Nanobody substitutions against a bacterial histidine phosphotransferase

The surface that the nanobody covered on this bacterial histidine phosphotransferase was almost entirely helical, with exposed leucine and isoleucine side chains among serines and acidic residues. All structures and binding outcomes here were predicted by computer, with designs compared by a modelled interface score, and none was measured.

Target sequence: MADLDWNKEFALEQADDDAALLGELLDIFKDSMISDLAAMKTGMDAGNAAQACEAAHSVKGAALSLGIVGISDVALAIEKDCRAGSLEICKKKYPLLLELQEELKKL

Starting nanobody: QVQLVETGGGLVQPGGSLRLSCTASGFSVRLEWMTWYRQAPGKQRELVAVITGRGDITNYTDSVRGRFTISRDNTKNMVYLQMNSLKPEDTAVYYCNVLGDRSWGQGTQVTVSS

Predicted complex (target, then binder):
Amino acid sequence: MADLDWNKEFALEQADDDAALLGELLDIFKDSMISDLAAMKTGMDAGNAAQACEAAHSVKGAALSLGIVGISDVALAIEKDCRAGSLEICKKKYPLLLELQEELKKL
Amino acid sequence: QVQLVETGGGLVQPGGSLRLSCTASGFSVRLEWMTWYRQAPGKQRELVAVITGRGDITNYTDSVRGRFTISRDNTKNMVYLQMNSLKPEDTAVYYCNVLGDRSWGQGTQVTVSS
Repeated sequence: MADLDWNKEFALEQADDDAALLGELLDIFKDSMISDLAAMKTGMDAGNAAQACEAAHSVKGAALSLGIVGISDVALAIEKDCRAGSLEICKKKYPLLLELQEELKKL
Repeated sequence: QVQLVETGGGLVQPGGSLRLSCTASGFSVRLEWMTWYRQAPGKQRELVAVITGRGDITNYTDSVRGRFTISRDNTKNMVYLQMNSLKPEDTAVYYCNVLGDRSWGQGTQVTVSS
């Protein structure tokens, strides 16, 4: 089972200690992650490391801002590899991102 | 050098409209989650609106929902806040920023008189 490793106290600080606002930001992240993972898949399937890199950057930035370390760590690894022109880490870790996305939906 | 410059504030009557602009330099807004915050005198800064980097998904705090619209023009590297049906409680300095960044520009003053 994939672990979000969520730092909820950090996330609350990003939302000015407003739990309702934090919930809305998480809902936005759930939606944006759907789009980003679709773009990442398209890039991976087409051999387009730049597209996968942009999608990984987007996932990483949102996860970092919301304290979801399990997602940001995976996205960072993918981004670093894609920036070097490789899709090896993306192909290897994409299933883990899908598992993490399922865990994110439970929030 | 990274900068965000807010413009478009001013004095407006209740029920009026203003459009705020945020010009970014030194980085691209294209993939960033961009925000507008506001700070009224003596109050804490509050998040008003957010737009995601991919897909342009937007959200708003309840007090402005239906009245304010955040948008982005990636070709001009700008972010906007369209403010309609303005109320005196919207009076504040408005700031744009990247979500999670704590470095603030000068902001732009919006005053809704009455």

Numbering runs sequentially along each chain and follows no antibody scheme.

Round 1 tried W33F/R54Y. Binder Trp33 in CDR1 had rested against target Ile28, Phe29 and Ala62, and Arg54 in CDR2 had formed a salt bridge with target Asp36. The pair was predicted to be deleterious. The variant could not be placed reliably, so the loss of the charge pair was only a possible cause.

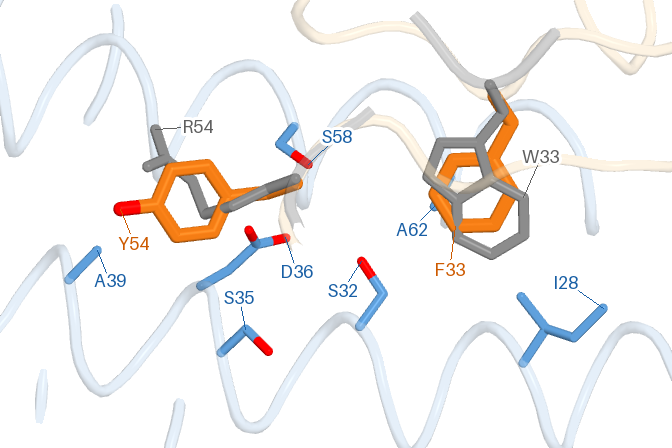
W33F/R54Y near target Ile28, Asp36 and Ala62, with old side chains gray, new ones orange and target residues blue. In every panel, a dashed line is a polar contact in that particular model; the description keeps to bonds found in a majority of the models.

Round 2, W33V/N59R, changed Trp33 again, along with CDR2 Asn59, which had hydrogen-bonded to target Glu24 and touched Ile28. The prediction was neutral, and the starting design stayed the running best. Val33 only grazed target Ala62, while Arg59 kept the contact with target Ile28 and formed a salt bridge with Asp31. Either the large ring was dispensable or the new bridge offset its loss.

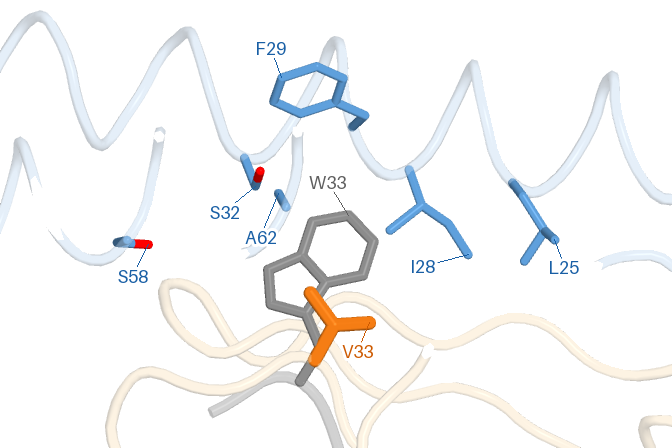
W33V beside target Ile28, Phe29 and Ala62.

Round 3 introduced L31T/R102H. CDR1 Leu31 had lain against target Glu54 and His57, and CDR3 Arg102 had hydrogen-bonded to the backbone of target Glu13. By the score, little changed. Thr31 still met target His57 and His102 bonded to target Gln14, suggesting an exchange of comparable contacts.

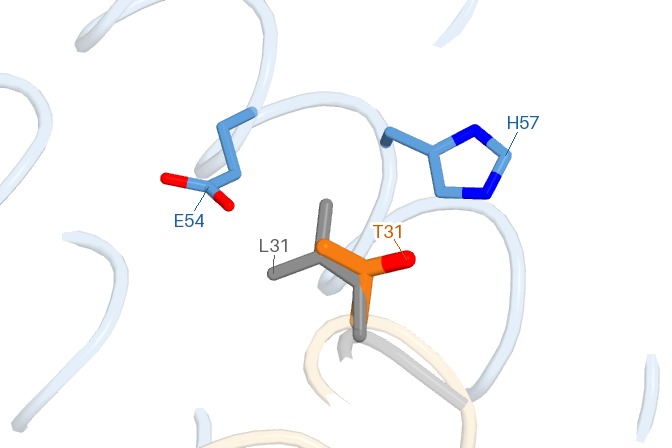
L31T beside target Glu54 and His57.

In round 4, W33M/L99S replaced the tryptophan on the hydrophobic patch and CDR3 Leu99, which had touched target Ser65 and made a backbone hydrogen bond to it. This variant was superior by the score and became the running best. Met33 contacted target Ala62, and Ser99 just brushed target Ser65. Elsewhere, binder Glu32 gained contact with target His57, and binder Arg54 a hydrogen bond to target Ser35. Smaller side chains may have let the loops settle, though neither substitution could be credited alone.

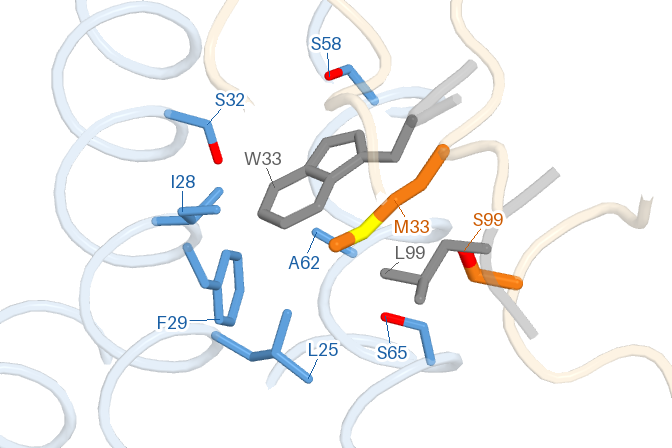
W33M/L99S with target Ile28, Ala62 and Ser65.

Round 5 made G55S in CDR2, where the glycine had no lasting target contact. Predicted to be beneficial, it was carried forward. Ser55 sat against target Ser32 and binder Arg54 reached target Ala39, although framework Leu47 left target Leu21. The small side chain probably filled unused space beside the helix.

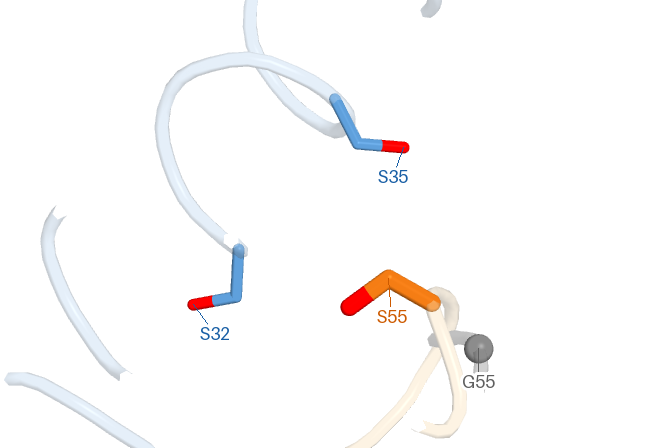
G55S beside target Ser32 and Ser35.

Round 6 tested T52S at a CDR2 threonine that had leaned on target Ser32. The substitution was predicted to be neutral and was not kept. Ser52 made only glancing contact with target Ile28 and Ser32, while binder Leu47 regained target Leu21. The threonine's methyl group seemed dispensable.

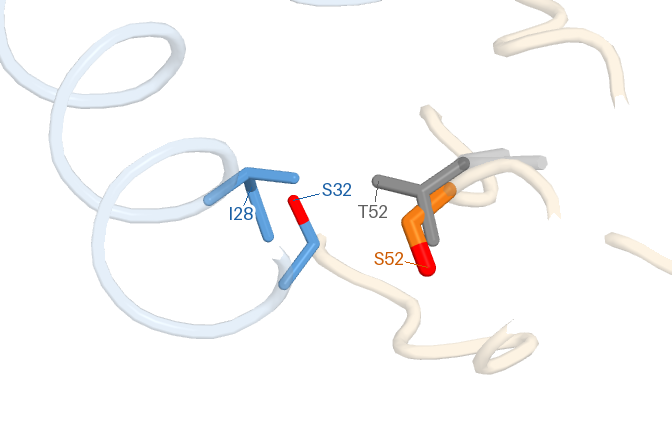
T52S beside target Ile28 and Ser32.

Round 7 applied S99D/R102Y to CDR3. In the running best, Ser99 skimmed target Gly61 and Ser65, and Arg102 lay against target Phe10. The result was inferior by the score. Asp99 met target Gly61, and Tyr102 touched target Phe10 and hydrogen-bonded to Gln14. These added contacts did not explain the decline, though making the loop more negative against an acidic target may have contributed.

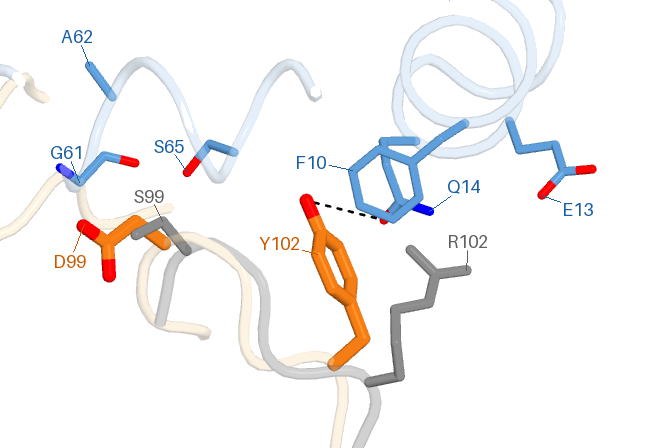
S99D/R102Y with target Phe10, Gln14, Gly61 and Ser65.

Round 8 made V50E, replacing a CDR2 valine in light contact with target Leu25 and Ile28. It was predicted to be strongly deleterious, and no dependable binding arrangement emerged. A carboxylate facing those hydrophobic side chains would probably lose its surrounding water without finding a polar partner.

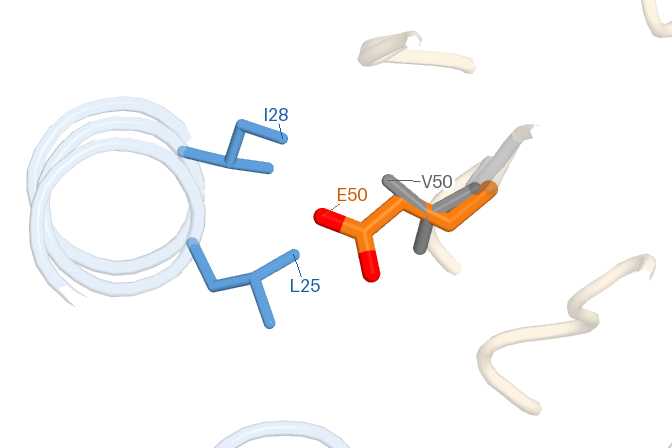
V50E overlaid on the earlier design's pose, beside target Leu25 and Ile28.

Round 9 combined E32D/G53D. CDR1 Glu32 had hydrogen-bonded to target His57, and CDR2 Gly53 had just reached target Ser58. The variant was far inferior by the score, and its placement was uncertain. Asp32 may have been too short to keep the bond, or Asp53 may have crowded the helix.

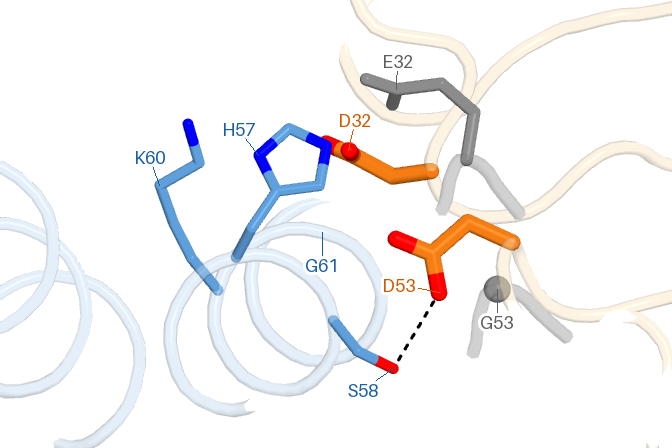
E32D/G53D near target His57 and Ser58.

In round 10, T52G changed the binder threonine resting on target Ser32. The prediction was strongly deleterious, with no well-defined complex. Since serine had been tolerated, this position probably needed a small side chain, either for its hydroxyl or to restrain a loop that glycine would loosen.

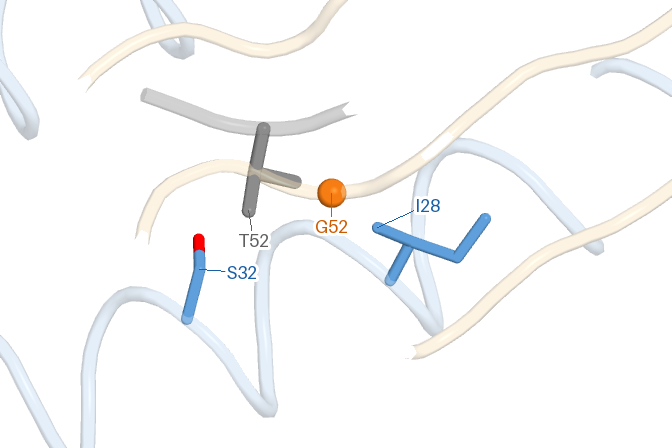
T52G beside target Ile28 and Ser32.

Round 11 tried R54Y/I57V in CDR2. Arg54 had bridged to target Asp36, hydrogen-bonded to Ser35 and Ser58, and touched Ala39. Binder Ile57 had covered target Ile28, Asp31 and Ser32. By the score, the pair was inferior. The nanobody shifted, and Tyr54 lay against target Ala39, Glu54 and Ala55, keeping the backbone bond to Ser58 but losing the Asp36 and Ser35 interactions. Val57 made only faint contacts. New hydrogen bonding from binder Ser55 to target Asp36 apparently could not make up for the lost bridge and looser fit.

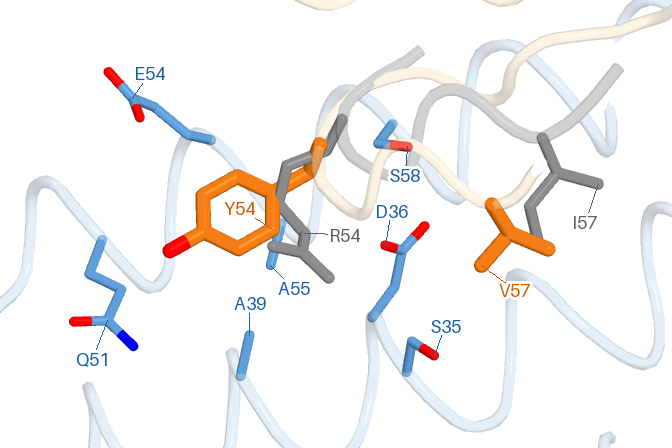
R54Y/I57V with target Ser35, Asp36, Ala39 and Ala55.

Round 12, G53L/R54F, replaced the binder glycine near target Ser58 and the arginine paired with target Asp36. A strongly deleterious effect was predicted, and the model settled on no trustworthy orientation. Phenylalanine could not supply arginine's polar bonds, and leucine may not have fitted in the glycine's space.

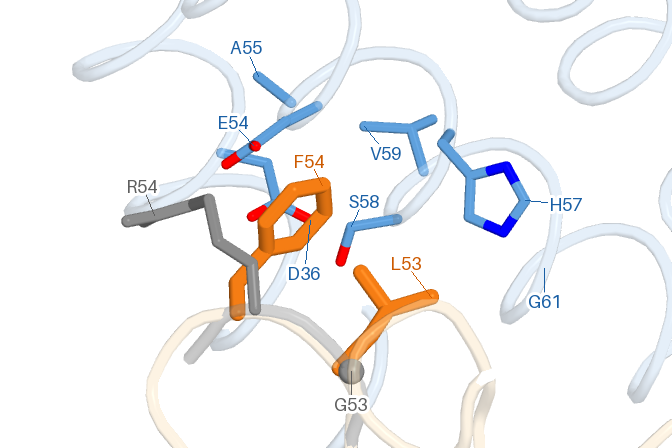
G53L/R54F overlaid on the earlier design's pose, near target Asp36, His57 and Ser58.

Round 13 made R30Q at a CDR1 arginine that had formed a salt bridge with target Glu54. It was predicted to be neutral, leaving the running best unchanged. Gln30 had no persistent partner, while binder Leu47 and Val50 gained contact with target Leu21 and Leu25, respectively. The bridge was perhaps worth little, or those gains balanced its loss.

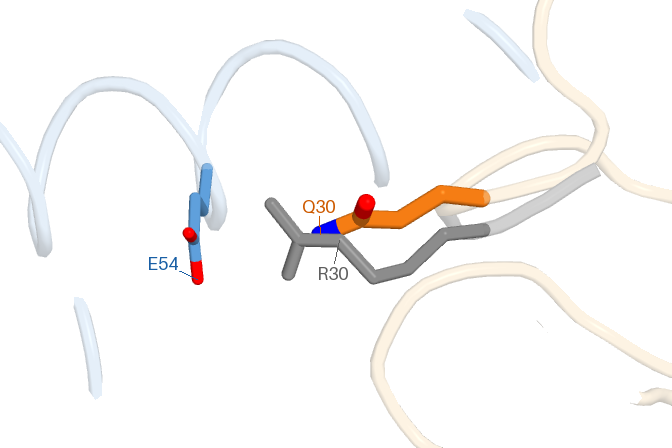
R30Q beside target Glu54.

Round 14, R30K/S99Y, changed the same arginine and the CDR3 serine that skimmed target Gly61 and Ser65. Far superior by the score, it became the running best. Lys30 preserved the bridge to target Glu54. Tyr99 nestled against target Gln14, Leu25 and Ser65, hydrogen-bonded to the backbone of Gln14 and Ala15, and bonded to Ser65 through its own backbone. Binder Gly53 also gained a backbone bond to target Ser58. The tyrosine's combination of a broad ring and a polar tip offered a plausible explanation, but its effect was not separated from the lysine's.

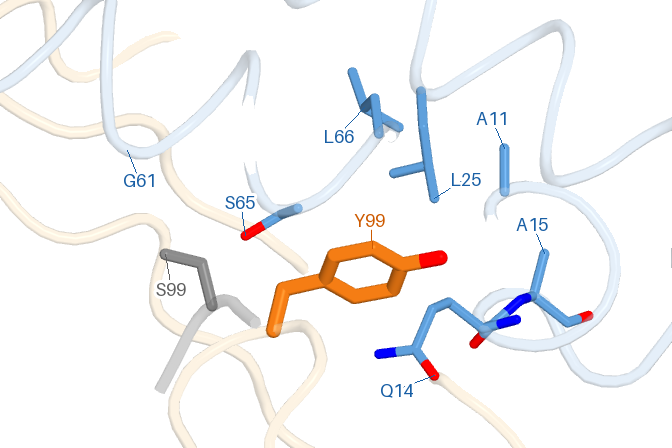
S99Y among target Gln14, Ala15, Leu25 and Ser65.

Round 15 tested M33W/V50P at binder residues that both now touched target Ile28. The pair was predicted to be strongly deleterious. Trp33 contacted target Phe29, Ala62, Ser65 and Leu66, while Pro50 scarcely reached target Ile28. Binder Thr52, Gly53 and Arg54 lost interactions with target Ser32, Ser58 and the Ser35 backbone, respectively. The bulky ring, the proline's backbone constraint or both may have displaced CDR2.

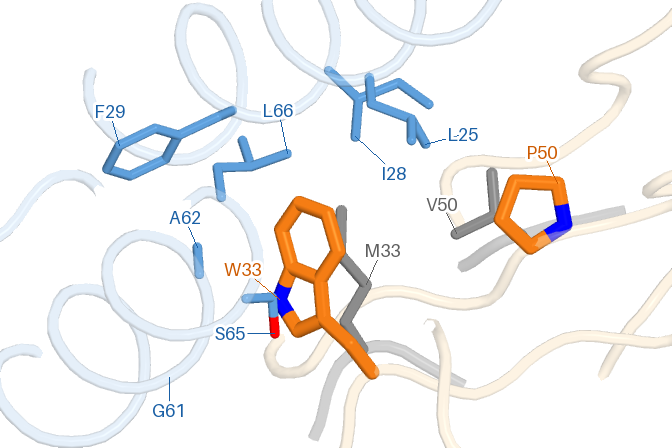
M33W/V50P with target Ile28, Phe29, Ala62 and Leu66.

Round 16 applied V29I/K30R to CDR1. Val29 had no regular target contact, and Lys30 had paired with target Glu54. The variant came out inferior by the score. Ile29 likewise found no partner and Arg30 kept the bridge, so the local contacts did not explain the result. Farther away, binder Tyr99 lost its bond to the backbone of target Ala15, possibly through a small shift in the loops.

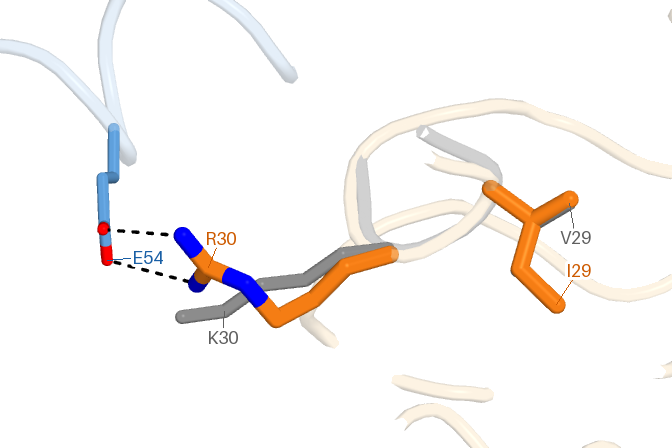
V29I/K30R near target Glu54.

The best design overall came from round 14 and carried R30K/W33M/G55S/L99Y relative to the start. It was far superior to the starting nanobody by the score, and its interface was predicted with confidence.

Final nanobody: QVQLVETGGGLVQPGGSLRLSCTASGFSVKLEMMTWYRQAPGKQRELVAVITGRSDITNYTDSVRGRFTISRDNTKNMVYLQMNSLKPEDTAVYYCNVYGDRSWGQGTQVTVSS

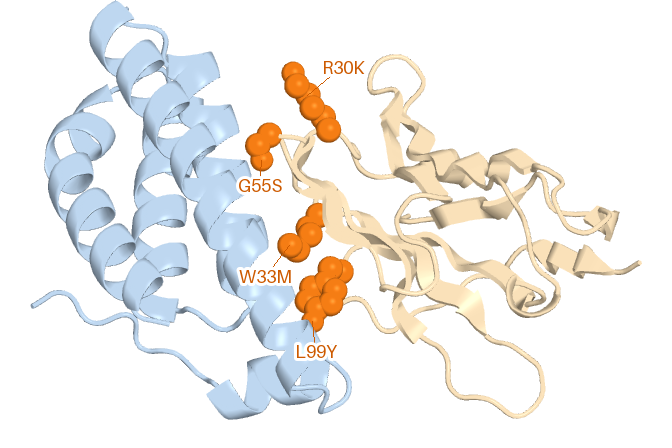
The whole final complex, with the target pale blue, the binder pale orange and side chains that differ from the start as orange spheres.

For this target, the predictions favored an interface carried by CDR2 and binder position 99. In CDR2, they preferred arginine at 54 facing target Asp36 and Ser35, glycine at 53 beside target Ser58, and small hydroxyl side chains near target Ser32: threonine or serine at 52 and serine at 55. Hydrophobic binder residues Met33, Val50 and Ile57 surrounded target Ile28. The favored design also had a tyrosine at 99, spanning target Leu25 and the backbone of Gln14 and Ala15, together with a lysine at 30, although the salt bridge from that position had earlier appeared dispensable.

The clearest things to avoid in the binder were glutamate at 50 and glycine at 52, each tested alone. The predictions also went against aromatic residues at 54, aspartate or leucine at 53, proline at 50 and aspartate at 99, though each of these was tried only alongside another substitution.